Researcher: The target is an archaeal thioredoxin domain-containing protein: MTLETLAPAADLDADAFDESVLAALTADDFVFKVWGGDWCGDCQRQLPEFGAALAAAGVPDDHIEAYPVTKGSDGKEGELVEAYGVELIPTVVVESPDGEELARFVEEEDASIAEFLAERLADVEATA

The starting antibody Fv, with VH and VL each numbered sequentially, is: VH: EVQLVQSGAEVKKPGASVKVSCKASGYTFTYFPMHWVRQAPGQGLEWIGYIWVANRVTTYRRKFQGRVTMTADTSTSTVYMELSSLRSEDTAVYYCARPDESDDYTNLAYWGQGTLVTVSS VL: DVQVTQSPSSLSASVGDRVTITCRSSQSLLSSDGQNYVSWYLHKPGKAPQLLIYENSKRASGVPDRFSGSGSGTDFTLTISSLQPEDFATYYCQQDYDNEWTFGQGTKVEIK

Modeller: All structures and effects on binding here are computed predictions, not measurements.

Researcher: VH R56 touches target A10 and salt-bridges D11. VH Y105 lies against target G41 and Q44 and hydrogen-bonds R45, while VL D96 salt-bridges target K71. Do VH R56G, VH Y105F and VL D96Q together strengthen binding?

Modeller: No, predicted binding gets far weaker, and the mutant has no reliable pose. Losing both salt bridges at once may be costly, but no single change can be blamed.

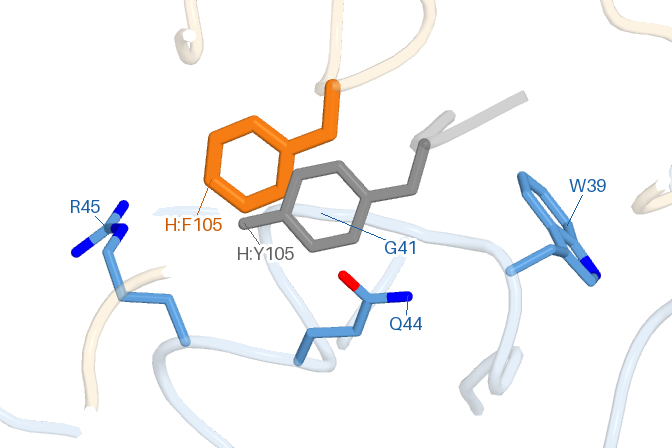
VH Y105F is shown with the old side chain gray, the new one orange, and target W39, G41, Q44 and R45 blue. These views use one predicted model apiece and draw its polar contacts as dashes; some don't hold up in repeat predictions, and the text doesn't count them.

Researcher: VH Y31 rests against target R45. With VH Y31V, would the complex be more or less stable?

Modeller: Less stable, by prediction. The pose is uncertain, but valine is probably a poor substitute for a flat ring against arginine.

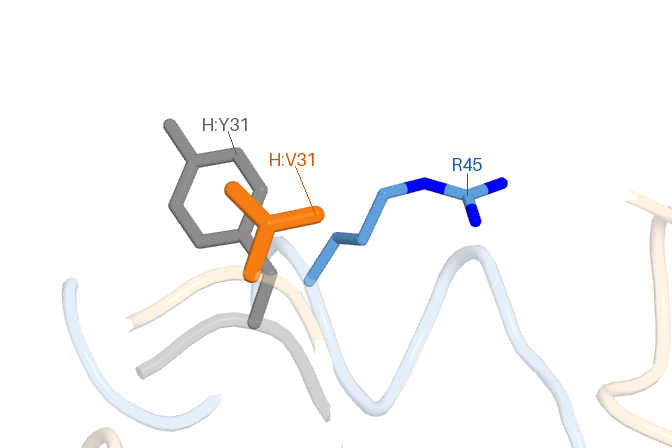
VH Y31V is shown with target R45.

Researcher: VL D33 touches target G72 and S73, close to D74. What's VL D33S likely to do to binding?

Modeller: Likely enhance it, so this becomes the parent sequence. Serine hydrogen-bonds the target G72 backbone and presumably relieves repulsion from D74, although VH W52 loses contact with target T5.

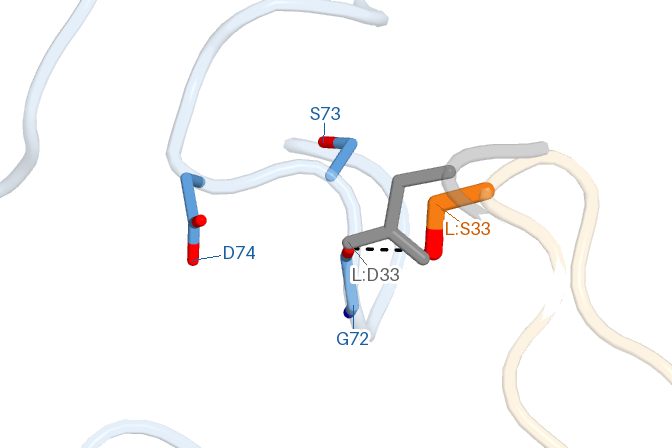
VL D33S is shown with target G72, S73 and D74.

Researcher: VL S33 now makes that backbone bond, VL Y97 grazes target K71, and VH R56 still meets target A10 and D11. Do VH R56G, VL S33E and VL Y97F strengthen binding?

Modeller: No, modelled binding gets far weaker, with no dependable pose. Returning negative charge near target D74 may contribute, though its effect isn't isolated.

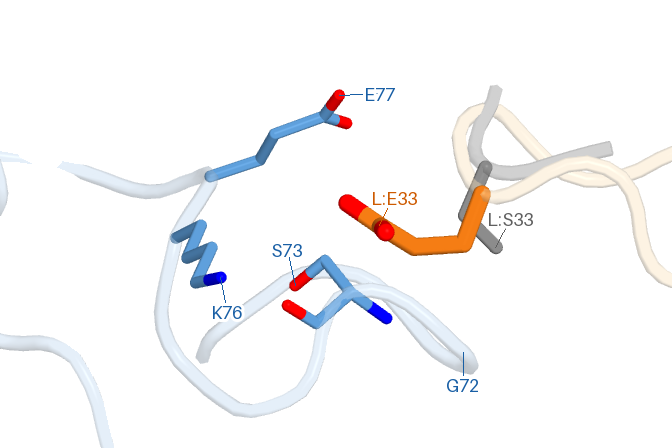
VL S33E is laid onto the parent's pose near target G72, S73 and E77.

Researcher: VH A54 touches target P48 and pairs backbones with A10. VH N55 hydrogen-bonds the target backbone at E4 and A7, and VH D103 pairs backbones with target G41. Would VH A54W, N55M and D103M make the complex more or less stable?

Modeller: Much less stable, in the prediction, and the new contacts are unresolved. Methionine cannot reproduce asparagine's hydrogen bonds and tryptophan may crowd the site, so either could be responsible.

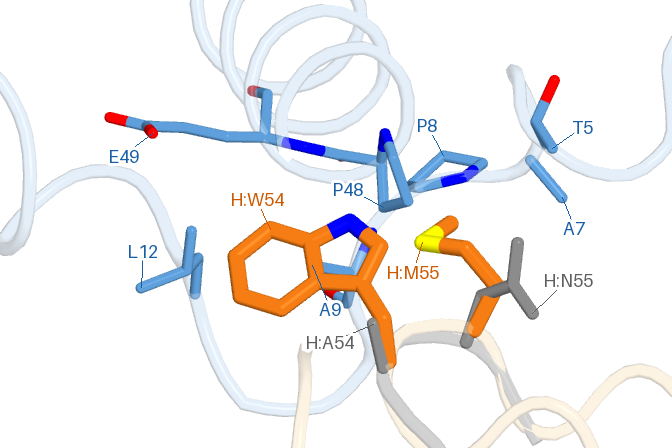
VH N55M and A54W are overlaid on the parent's pose near target A7, P8 and P48.

Researcher: VL S32 hydrogen-bonds target E77. VL Y37 leans on target K71 and bonds to the K71 and G72 backbone. What are VL S32T and Y37I likely to do to binding?

Modeller: Likely diminish it greatly. No trustworthy pose emerges, but isoleucine lacks tyrosine's reach and hydroxyl, and threonine's extra methyl might also interfere.

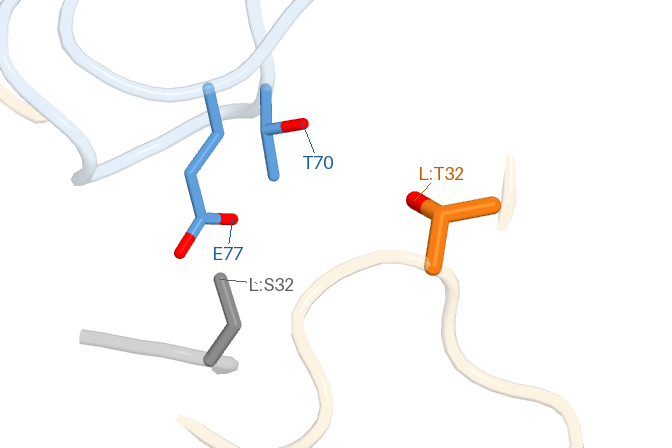
VL S32T is laid onto the parent's pose beside target T70 and E77.

Researcher: VH W52 touches target Q44, and VH R56 holds target A10 and D11. Do VH W52F and R56G strengthen binding?

Modeller: Yes, predicted binding strengthens, and both join the parent sequence. Phenylalanine contacts target E4, T5, D38 and Q44, VH P33 now meets Q44, and glycine makes no lasting contact. The smaller residues may let this loop settle better, and the D11 salt bridge appears dispensable here.

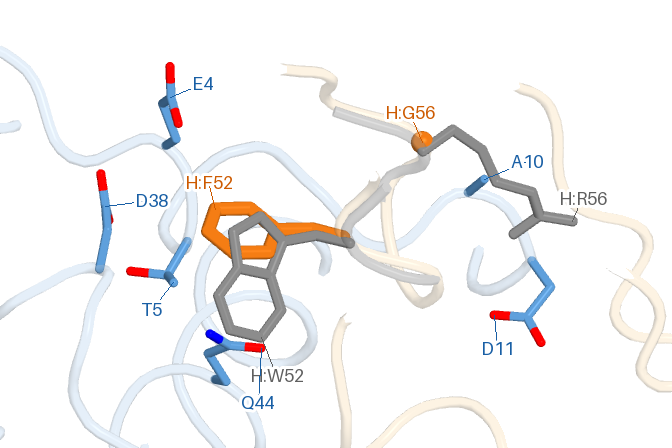
VH W52F and R56G are shown with target E4, T5, A10, D11, D38 and Q44.

Researcher: VH F52 has those contacts, while VH D100 and N107 have no consistent ones. With VH F52L, D100P and N107Y, would the complex be more or less stable?

Modeller: More stable, as modelled, so this mutant becomes the parent sequence. Leucine keeps only target E4 and T5, and the other two still make no regular contact. The contacts don't explain the gain, though proline might stiffen CDR-H3 helpfully.

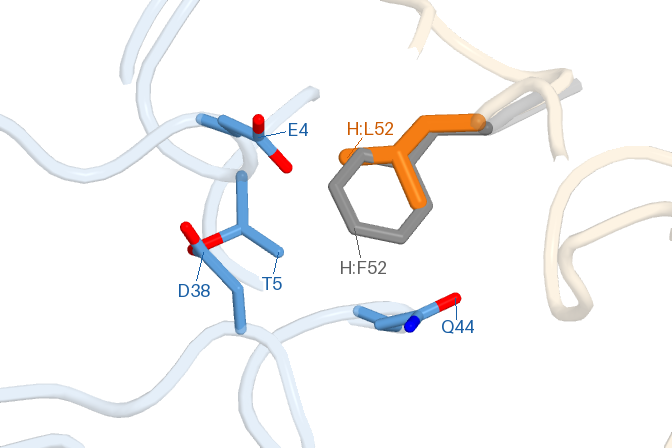
VH F52L is shown with target E4, T5, D38 and Q44.

Researcher: VH Y31 still lies against target R45. What's VH Y31H likely to do to binding?

Modeller: Likely nothing, so tyrosine stays. Histidine keeps the contact, suggesting another flat ring can serve.

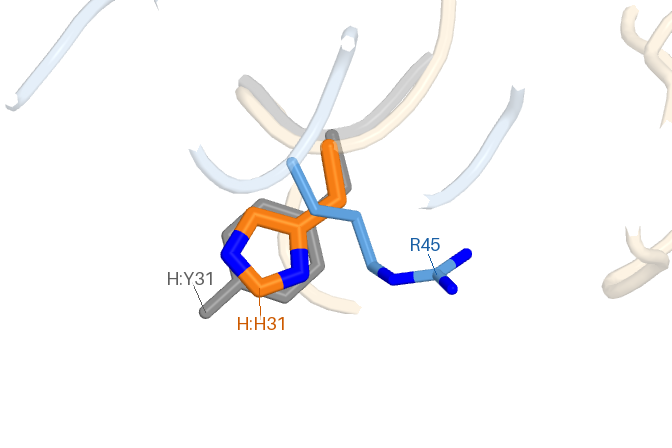
VH Y31H is shown beside target R45.

Researcher: Besides VH Y31 on target R45, VH D103 and Y105 pair backbones with target G41 and W39 respectively, and Y105 touches G41 and Q44. Do VH Y31H, D103I and Y105V strengthen binding?

Modeller: No, predicted binding stays about the same, and the parent sequence stands. Histidine meets R45, valine touches W39, and both backbone bonds survive, probably because they need no particular side chain.

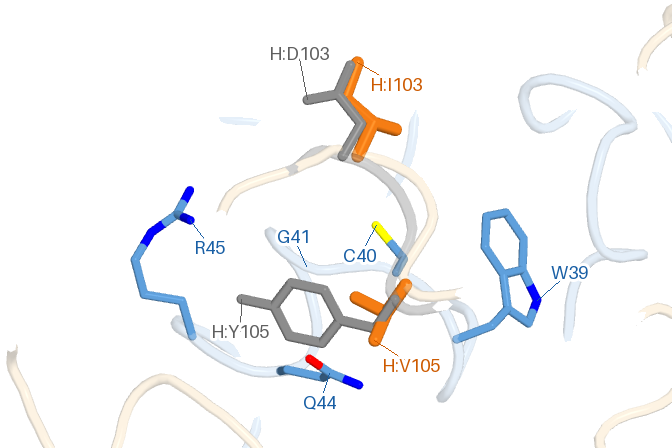
VH Y105V and D103I are shown with target W39, G41 and Q44.

Researcher: VL D96 salt-bridges target K71, while VL K58 and W101 have no persistent target contact. Would VL K58N, D96H and W101Y make the complex more or less stable?

Modeller: About equally stable, by prediction, so none is kept. VL H96 makes a backbone hydrogen bond with target K71, which VL Y101 brushes, and VL N58 stays unengaged. VH D104 takes over the salt bridge and VL Y37 bonds to the target G72 backbone, which may compensate.

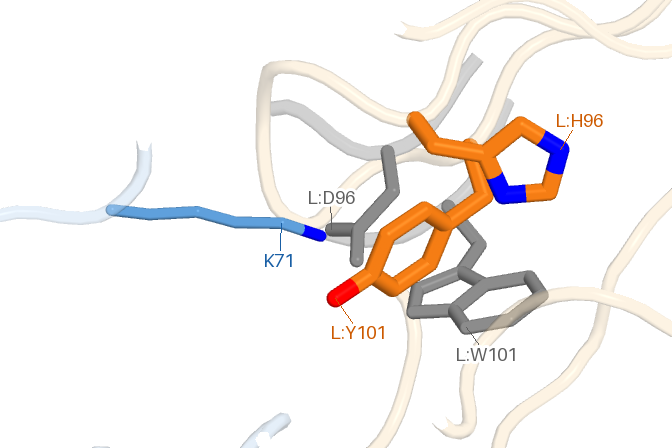
VL D96H and W101Y are shown with target K71.

Researcher: VH Y31 touches target R45, and VH L52 touches target E4 and T5. What are VH Y31L and L52F likely to do to binding?

Modeller: Likely diminish it. Leucine still meets R45 and phenylalanine regains target D38 and Q44, so lost contacts aren't the explanation. Position 31 may prefer a ring, position 52 leucine, or both.

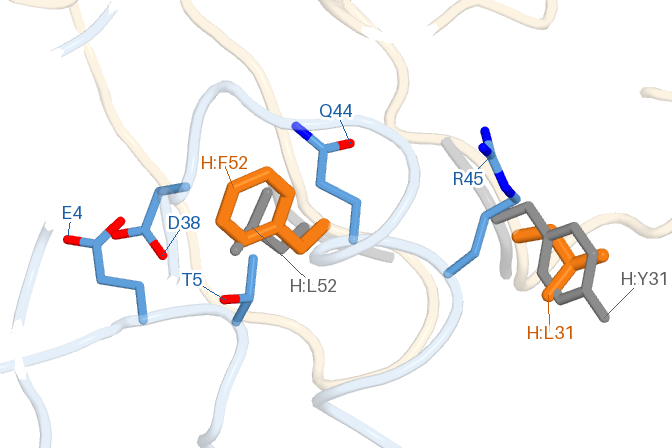
VH L52F and Y31L are shown with target E4, T5, D38, Q44 and R45.

Researcher: VH L52 sits against target E4 and T5, VH Y105 meets target W39, G41 and Q44, and VH L108 has no regular target partner. Do VH L52F, Y105F and L108F strengthen binding?

Modeller: No, computed binding gets far weaker. VH F52 adds target D38 and Q44, F105 keeps its contacts and F108 gains none. VH D104 and T106 engage target K71 and VL Y97 meets target G72, but VL S33 loses its G72 hydrogen bonds. Added bulk might be shifting the loops.

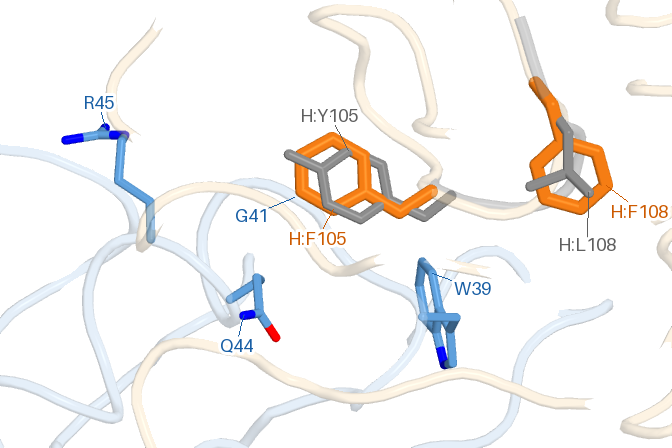
VH Y105F and L108F are shown with target W39, G41 and Q44.

Researcher: VH Y105 has those same partners. With VH Y105F alone, would the complex be more or less stable?

Modeller: About equally stable, as predicted, so tyrosine stays. The backbone bond to target W39 and the contacts with G41 and Q44 persist. The hydroxyl seems unnecessary, which points to VH L52F, L108F or the combination in the previous mutant.

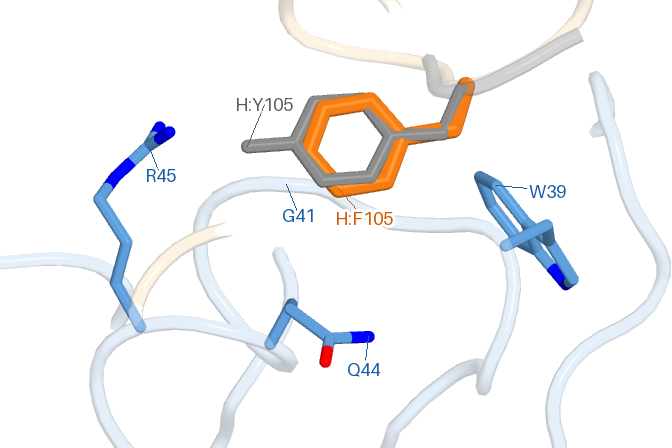
VH Y105F is shown with target W39, G41, Q44 and R45.

Researcher: Which design comes out best overall?

Modeller: The one carrying VH W52L, R56G, D100P and N107Y with VL D33S. It has a confidently modelled interface and is predicted to bind far better than the start: VH: EVQLVQSGAEVKKPGASVKVSCKASGYTFTYFPMHWVRQAPGQGLEWIGYILVANGVTTYRRKFQGRVTMTADTSTSTVYMELSSLRSEDTAVYYCARPPESDDYTYLAYWGQGTLVTVSS VL: DVQVTQSPSSLSASVGDRVTITCRSSQSLLSSSGQNYVSWYLHKPGKAPQLLIYENSKRASGVPDRFSGSGSGTDFTLTISSLQPEDFATYYCQQDYDNEWTFGQGTKVEIK

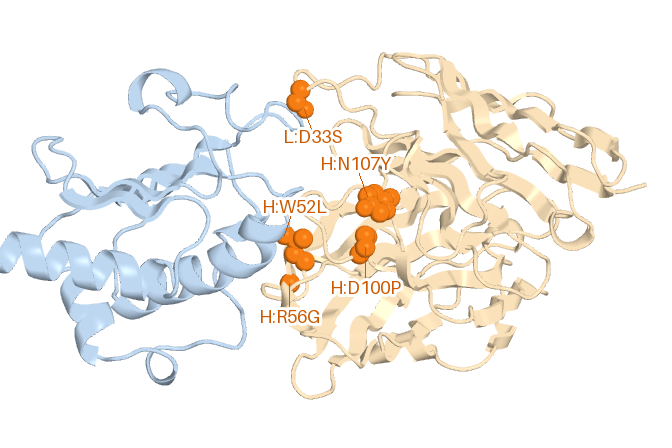
The final complex shows the target in pale blue, the binder in pale orange and the changed side chains as orange spheres.

Researcher: What does this target want from a binder?

Modeller: The predictions most clearly favor a small, neutral hydrogen-bonder at VL 33 for target G72, and a flat ring at VH 31 against target R45. From combined changes, they favor leucine at VH 52 against target E4 and T5, alongside VH G56, P100 and Y107. They also favor keeping small VH A54 and polar N55 along the target's N-terminal backbone, and VL Y37 against target K71 and G72. VH 103 and 105 bond through their backbones and tolerate some variety, while target K71 can find an acidic partner on either chain.

They disfavor acid at VL 33 and aliphatic residues at VH 31. Less certainly, since the changes came in groups, they disfavor extra bulk at VH 54 or 108 and losing the hydrogen-bonding side chains at VH 55 or VL 37.